# Minibinder interactions with the ribonuclease E inhibitor RraB

Target, RraB from Actinomycetes: MGLFSRRPKQPTPVIAPTGHAGDDALLVQIASRSDLETPRHWLHYIYVPDEPRARSVAQVVTAAGWELQAVDVSAGGGPEWVVVVERHGAVTSSYAVHEARLFFEGVAATHDGEYDGWEASL

Starting binder: MEEIRERLLEFIEDLAEAAEIRVPDEEEVEEFIEEKVDYVKDNGLTEEDVREILGDEVSPEVIEVFIQIVFGKGNVSSRRLMRELARALRR

Computed backbone of the complex, before any changes:
Amino acid sequence: MGLFSRRPKQPTPVIAPTGHAGDDALLVQIASRSDLETPRHWLHYIYVPDEPRARSVAQVVTAAGWELQAVDVSAGGGPEWVVVVERHGAVTSSYAVHEARLFFEGVAATHDGEYDGWEASL
Amino acid sequence: MEEIRERLLEFIEDLAEAAEIRVPDEEEVEEFIEEKVDYVKDNGLTEEDVREILGDEVSPEVIEVFIQIVFGKGNVSSRRLMRELARALRR
């Protein structure tokens, strides 16, 4: 067996910056516990002021290829509504996370809402 | 009453802080929540008790999400409820 065929993996992951400090930190957490190229369950949260805007957001995000998990009044009891979208088997690269943030922030902005970030399975 | 109020406020802060962990271990989350639930049960607190104890300390929105978490109400996952608790606190 060739001794030179073995090289220990770097213990600290190297993550390309997304331009968003919170997203960068989350990607480092994922990369420290898993491979970023591993397909995973990826969810996004968008809050809007009322039901009509939530329904409109739902149409926009599904037209863009996202799966709709929920359109509900917030758990704290209105008037705010949450739209939860997801993908299964997603690769959460720095590029994908950056592009998703731009998309969802844009959707939220056009609906007087807020993009509340994302989460992913390991 | 004062000790119980301090503990419930501490639970709310703990749950909101835990919500910032975006890649949670599901079993750890469940155990973490169960500890809070056990305290409420051990002290015989009802939903009305919790509302009265917390009434002036935090917003009504925070109280309603917290009650859903500790009394196991609704069809919303515990993880989503924790995120919504954290959001309600930021408002």

All structures here are computed, and every verdict on binding comes from assessing those predicted interfaces rather than from measurement.

## The loop after binder helix 1

The first mutant is D14→E + P24→F. Neither D14, in binder helix 1, nor P24, in the following loop, keeps a lasting contact with the target. The pair is predicted to stabilize the complex, and both changes enter the template, the best design so far and the basis of each new mutant.

E14 stays out of contact, while F24 rests against target L43, E119, A120 and S121 and forms backbone-to-backbone hydrogen bonds with A120 and L122. Unlike proline, phenylalanine has a backbone NH to donate, and its ring covers more surface. It probably supplies the gain, though it is not tested alone.

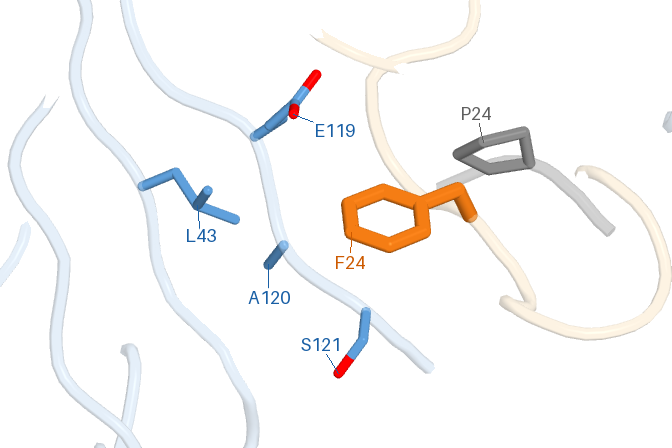
P24→F beside target L43, E119, A120 and S121, with the old side chain gray, the new one orange and target residues blue. In every panel, a dashed line is a polar contact in that particular model; only those that persist from model to model count as bonds in the text.

## Binder helices 4 and 5 and the flanking positions

R80→K + E84→A alters binder helix 5. R80 lies against target Y45 and forms a salt bridge with D72; E84 meets target Y47, S74 and A75 and hydrogen-bonds to the A75 backbone. Predicted stability is essentially unchanged, so the template stays.

K80 keeps the salt bridge and the Y45 contact and also touches target V84, whereas A84 only grazes Y47 and A75. Lysine seems to preserve the useful charge, and the glutamate's hydrogen bond appears dispensable in this pair.

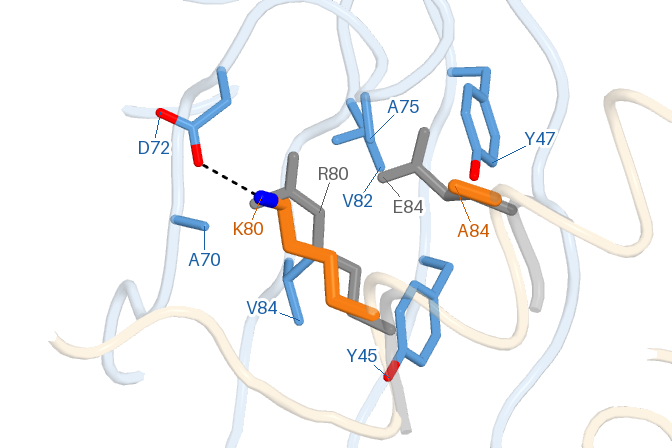
R80→K + E84→A with target Y45, Y47, D72 and A75.

V65→F enlarges a helix 4 residue that sits against target A75. The model predicts a less stable complex. F65 reaches both A75 and G76, but binder Q68 loses its hydrogen bond to the A75 backbone, and binder R90 its salt bridge to target D116. Despite new contacts elsewhere, the ring may be too bulky for this spot on the target loop.

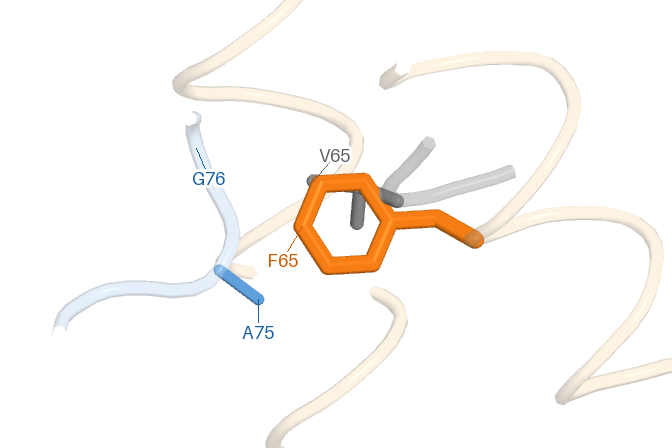
V65→F next to target A75 and G76.

In E17→K + R87→E, the helix 1 residue E17 has no regular partner, while R87 in helix 5 lies against target Y47 and forms salt bridges with target E80, E114 and D116. Together the changes are predicted to destabilize the complex.

Neither new residue holds a contact with the target, and the R90 salt bridge disappears too. Repulsion between E87 and the acidic patch is a likely cause, although an effect of K17 cannot be excluded.

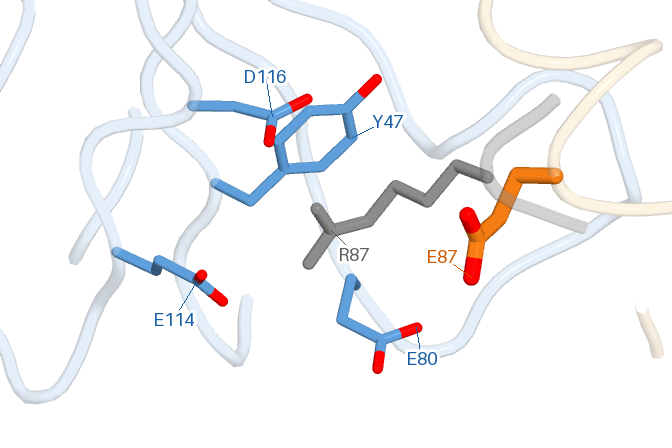
R87→E with target Y47, E80, E114 and D116.

R22→W + E84→N changes both the loop and helix 5. Binder R22 touches target L26 and E119, hydrogen-bonds to the D116 backbone and pairs its own backbone with A120; E84 contacts target Y47, S74 and A75. A large predicted destabilization follows.

The binder settles in a different position. W22 merely brushes target Q29, and F24 loses L43, E119 and its backbone bond to A120, while N84 still touches A75 and hydrogen-bonds to Y47. This suggests that tryptophan dislodges the loop, but the two changes are not separated.

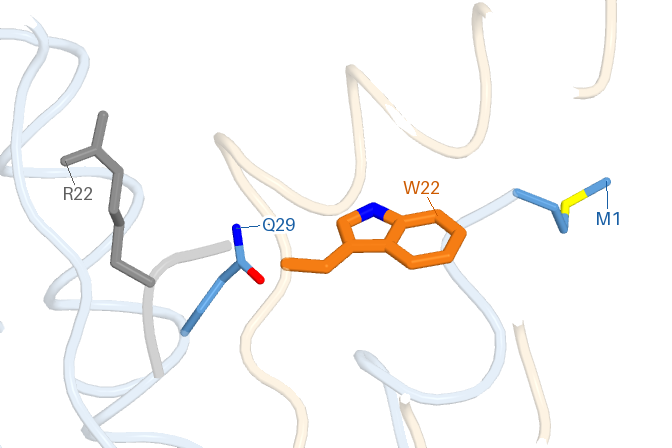
R22→W near target M1 and Q29, with the old binder overlaid on the new pose.

R87→K replaces the arginine that spans target Y47 and the acidic E80, E114 and D116. It makes no appreciable difference to predicted stability. K87 keeps the Y47 contact without any of the salt bridges, so those individual ion pairs seem not to be essential.

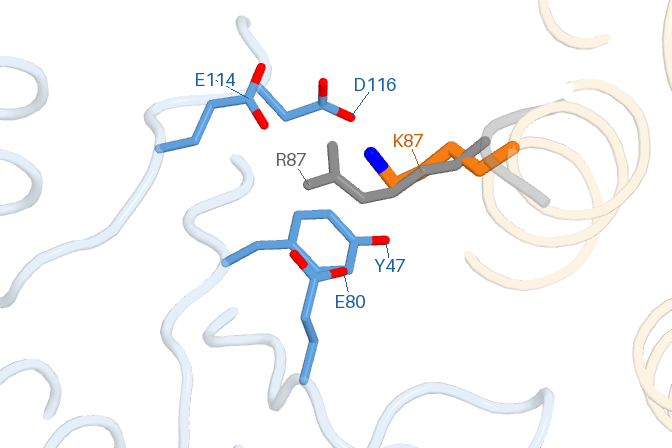
R87→K with target Y47, E80, E114 and D116.

F32→V + E64→F shrinks a helix 2 residue that touches target L3 and F4, and replaces a helix 4 glutamate with no persistent contact. The complex is predicted to be about as stable as before. V32 lets go of the target's N-terminal segment, while F64 settles against target A75 and G76. The loss and gain may cancel, or neither may matter much.

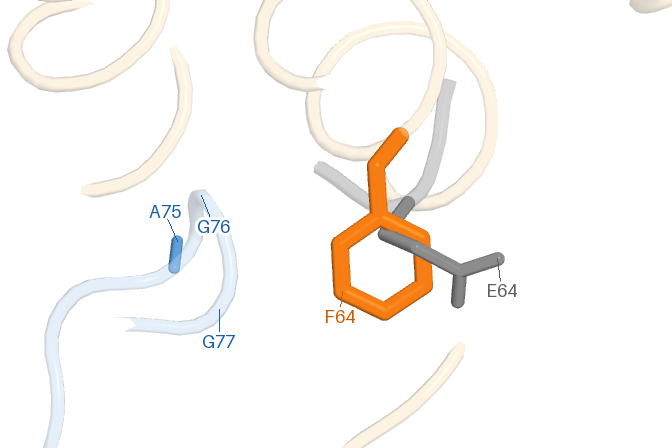
E64→F beside target A75, G76 and G77.

R79→L + R87→I removes two arginines from helix 5: R79 forms a salt bridge with target E119, and R87 engages Y47 and the acidic patch. This mutant is predicted to destabilize the complex.

L79 only skims target Y45 and E119, I87 has just a faint contact with Y47, and the R90 salt bridge is lost. Trading positive charge for nonpolar groups that make little contact probably suits this acidic surface poorly, though the pair does not show which change is responsible.

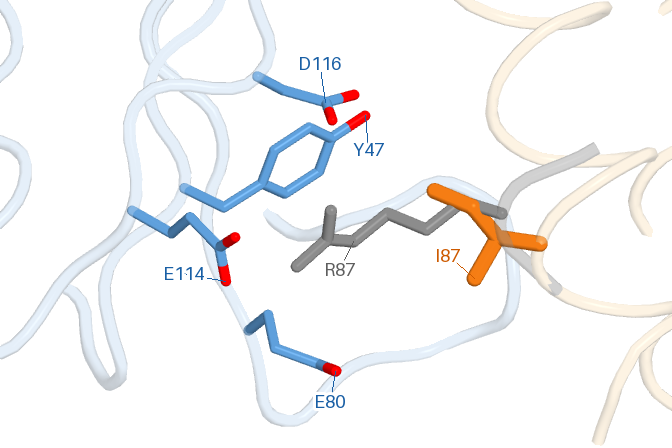
R87→I with target Y47, E80, E114 and D116.

## The target's G76 loop and the face around Y47

E64→N + R79→L combines a change at the uninvolved E64 with removal of the arginine paired with target E119. The prediction is a more stable complex, and this mutant becomes the template.

N64 lies against target G76 and hydrogen-bonds to its backbone, a natural way for a short amide to engage glycine. L79 again only skims Y45 and E119. Elsewhere, binder F24 gains target H41, and binder R80 bonds to the target V73 backbone. N64 is the plausible source of the gain, though neither change is isolated. The result also casts suspicion on I87 in the preceding mutant.

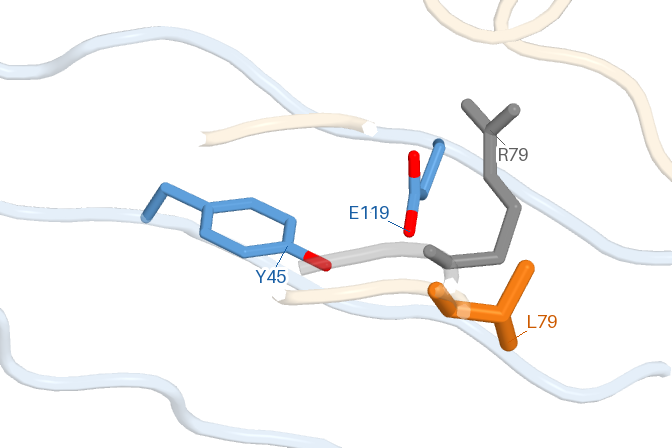
R79→L near target Y45 and E119.

R87→H puts a ring in place of the arginine contacting target Y47, E80, E114 and D116. Predicted stability holds level, and the template keeps R87. H87 stays against Y47 and hydrogen-bonds to target E80. Like lysine, it preserves the tyrosine contact and offers a polar group to acidic surroundings, which may be all this position needs.

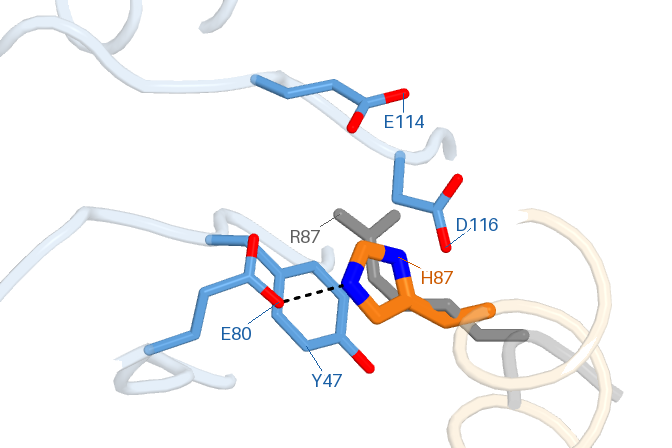
R87→H with target Y47, E80, E114 and D116.

E84→L replaces a glutamate that now hydrogen-bonds to target Y47 and the A75 backbone and touches S74. This single change is predicted to destabilize the complex greatly.

L84 contacts Y47 and A75 without hydrogen bonds, and binder N64 loses hold of G76. Since alanine was tolerated in an earlier pair, the missing bonds are unlikely to be the whole explanation. A bulky nonpolar group may disturb how the target loop sits, which could matter more with N64 present.

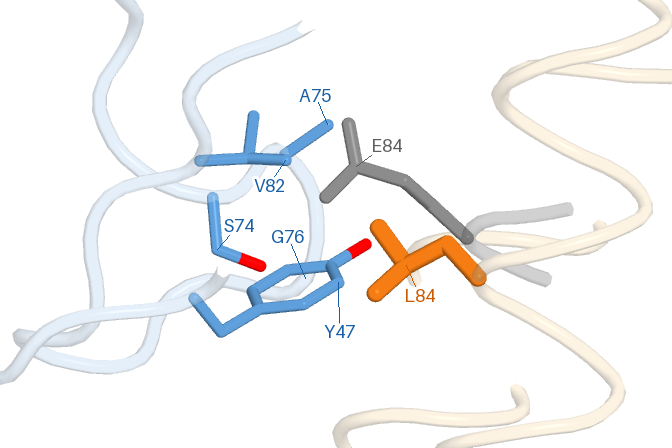
E84→L with target Y47, S74, A75 and G76.

## Along the target's C-terminal strand

R22→H + F24→Y alters the binder loop, where R22 contacts target L26, E119 and the D116 backbone, and F24 covers H41, L43 and E119 to S121. The complex comes out less stable in the prediction.

The backbone pairing with A120 and L122 survives. H22 bonds to the backbone of target W118 instead of D116, while Y24 hydrogen-bonds to H41 and loses E119. Histidine's shorter reach or the added hydroxyl could be the cost, but these modest differences do not settle it.

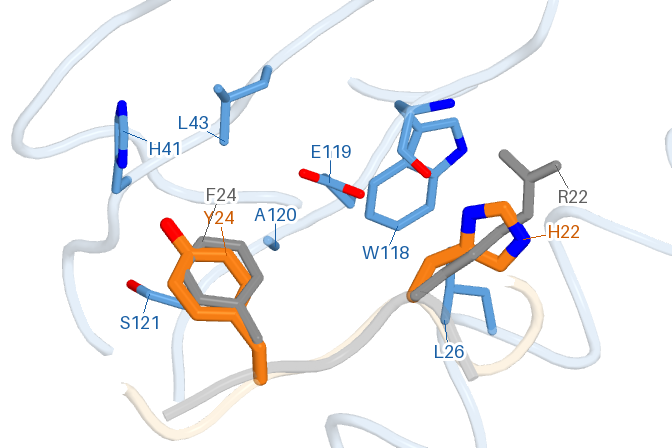
R22→H + F24→Y with target L26, H41, L43 and W118 to S121.

R83→H changes a helix 5 residue that touches target Y45, bonds to the D116 backbone and forms salt bridges with D116 and E119. The change is predicted to stabilize the complex and is carried into the template.

H83 nestles against Y45, Y47 and D116, hydrogen-bonding to the aspartate. Binder L79 now reaches target L43 and bonds through its backbone to Y45, and R22 adds a bond to the W118 backbone. A ring that fits against the tyrosines while donating a hydrogen bond seems to outweigh the lost salt bridges.

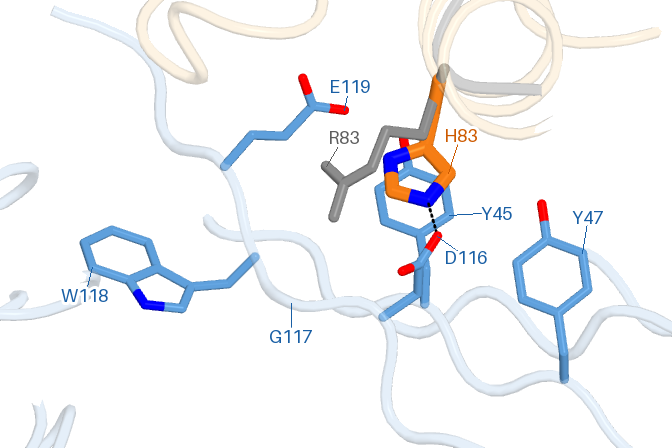
R83→H with target Y45, Y47 and D116 to E119.

H83→W enlarges the ring that contacts target Y45, Y47 and D116. No clear change in stability is predicted, so H83 remains. W83 keeps Y45 and the D116 hydrogen bond and extends across G117, W118 and E119. It gives up Y47, however, and R22 loses its W118 bond, which may offset the added surface.

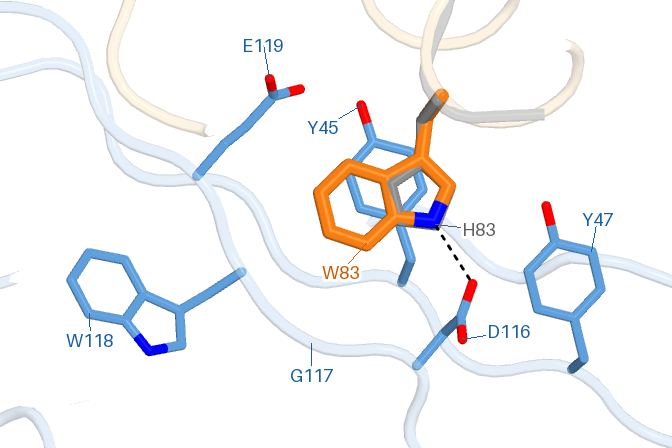
H83→W with target Y45, Y47 and D116 to E119.

## Beside target A75 and G76

L81→F changes a helix 5 leucine that only grazes target A75. Predicted stability falls. F81 makes firmer contact with A75, but binder F24 loses its contacts with H41 and L43 and its packing against A120. Position 81 may help set the binder's own helices, so that extra bulk there disturbs the loop.

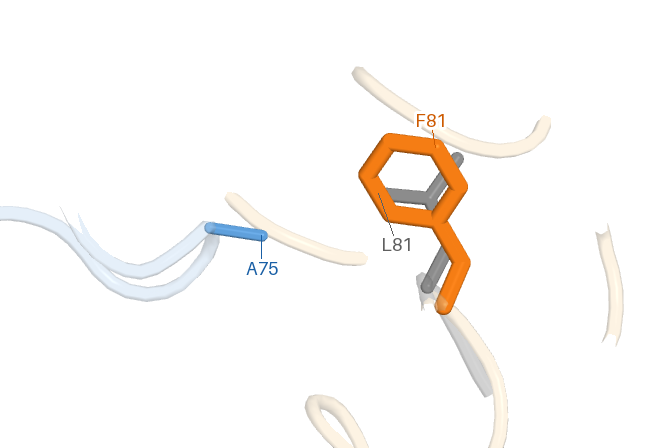
L81→F next to target A75.

E61→D + L81→E shortens a helix 4 residue lying against target G76 and puts a charge in place of the leucine near A75. The pair is predicted to destabilize the complex severely.

D61 hardly reaches G76, and E81 has no lasting target contact. F24 again loses H41 and L43, and R80 loses its V73 bond. If L81 supports the binder's fold, a carboxylate would be a poor substitute.

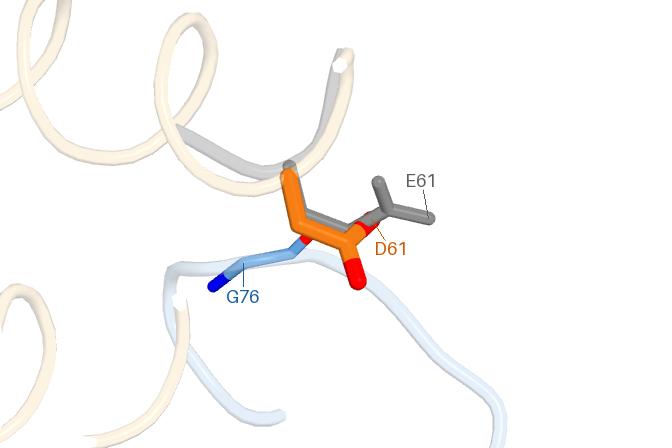
E61→D near target G76.

E61→D alone shortens the same G76-contacting glutamate. It leaves predicted stability much as it is, and the template is unchanged. D61 still touches G76, so either acid seems to fit. This points to L81→E as the main cause of the preceding loss.

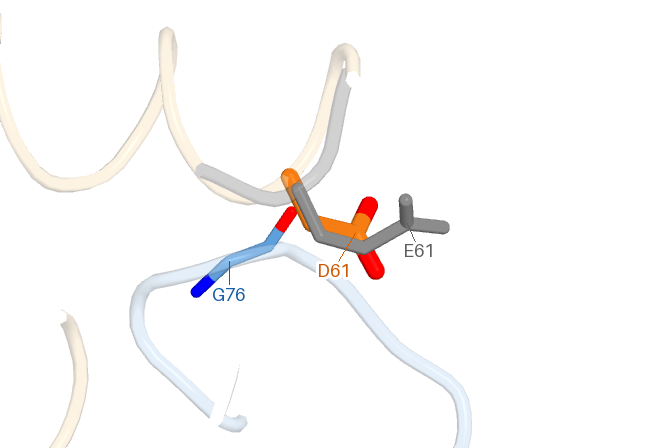
E61→D against target G76.

## The resulting interface

The best design overall carries D14→E + P24→F + E64→N + R79→L + R83→H. It is predicted to form a far more stable complex than the starting binder, with a confidently modelled interface.

Final binder: MEEIRERLLEFIEELAEAAEIRVFDEEEVEEFIEEKVDYVKDNGLTEEDVREILGDEVSPEVINVFIQIVFGKGNVSSLRLMHELARALRR

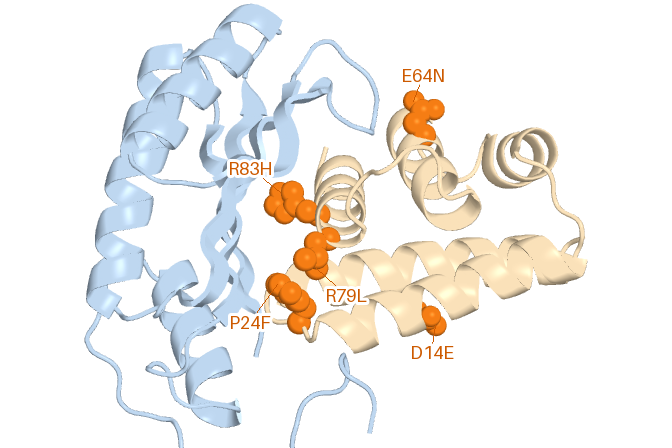
The final complex, with the target pale blue, the binder pale orange and side chains that differ from the start as orange spheres.

The predictions favor a binder loop that pairs its backbone with target A120 and L122, with arginine at binder position 22 and phenylalanine at 24 covering target H41 and L43. Along helix 5, they favor a hydrogen-bonding ring at 83, histidine or tryptophan, against target Y45 and D116. Arginine or lysine at 80 suits target D72, and arginine, lysine or histidine at 87 suits Y47 and the acidic patch. The salt bridges from binder positions 79, 83 and 87 appear replaceable.

At the target's A75–G76 loop, the models favor modest side chains and hydrogen bonds to the backbone, as supplied by binder N64, Q68 and E84, with V65 alongside and either acid at 61. Leucine at 81 is worth keeping despite its faint contact. The predictions argue against phenylalanine at 65 or 81, glutamate at 81 and leucine at 84. On the weaker evidence of paired changes, they also disfavor glutamate or isoleucine at 87, tryptophan at 22, and histidine at 22 together with tyrosine at 24.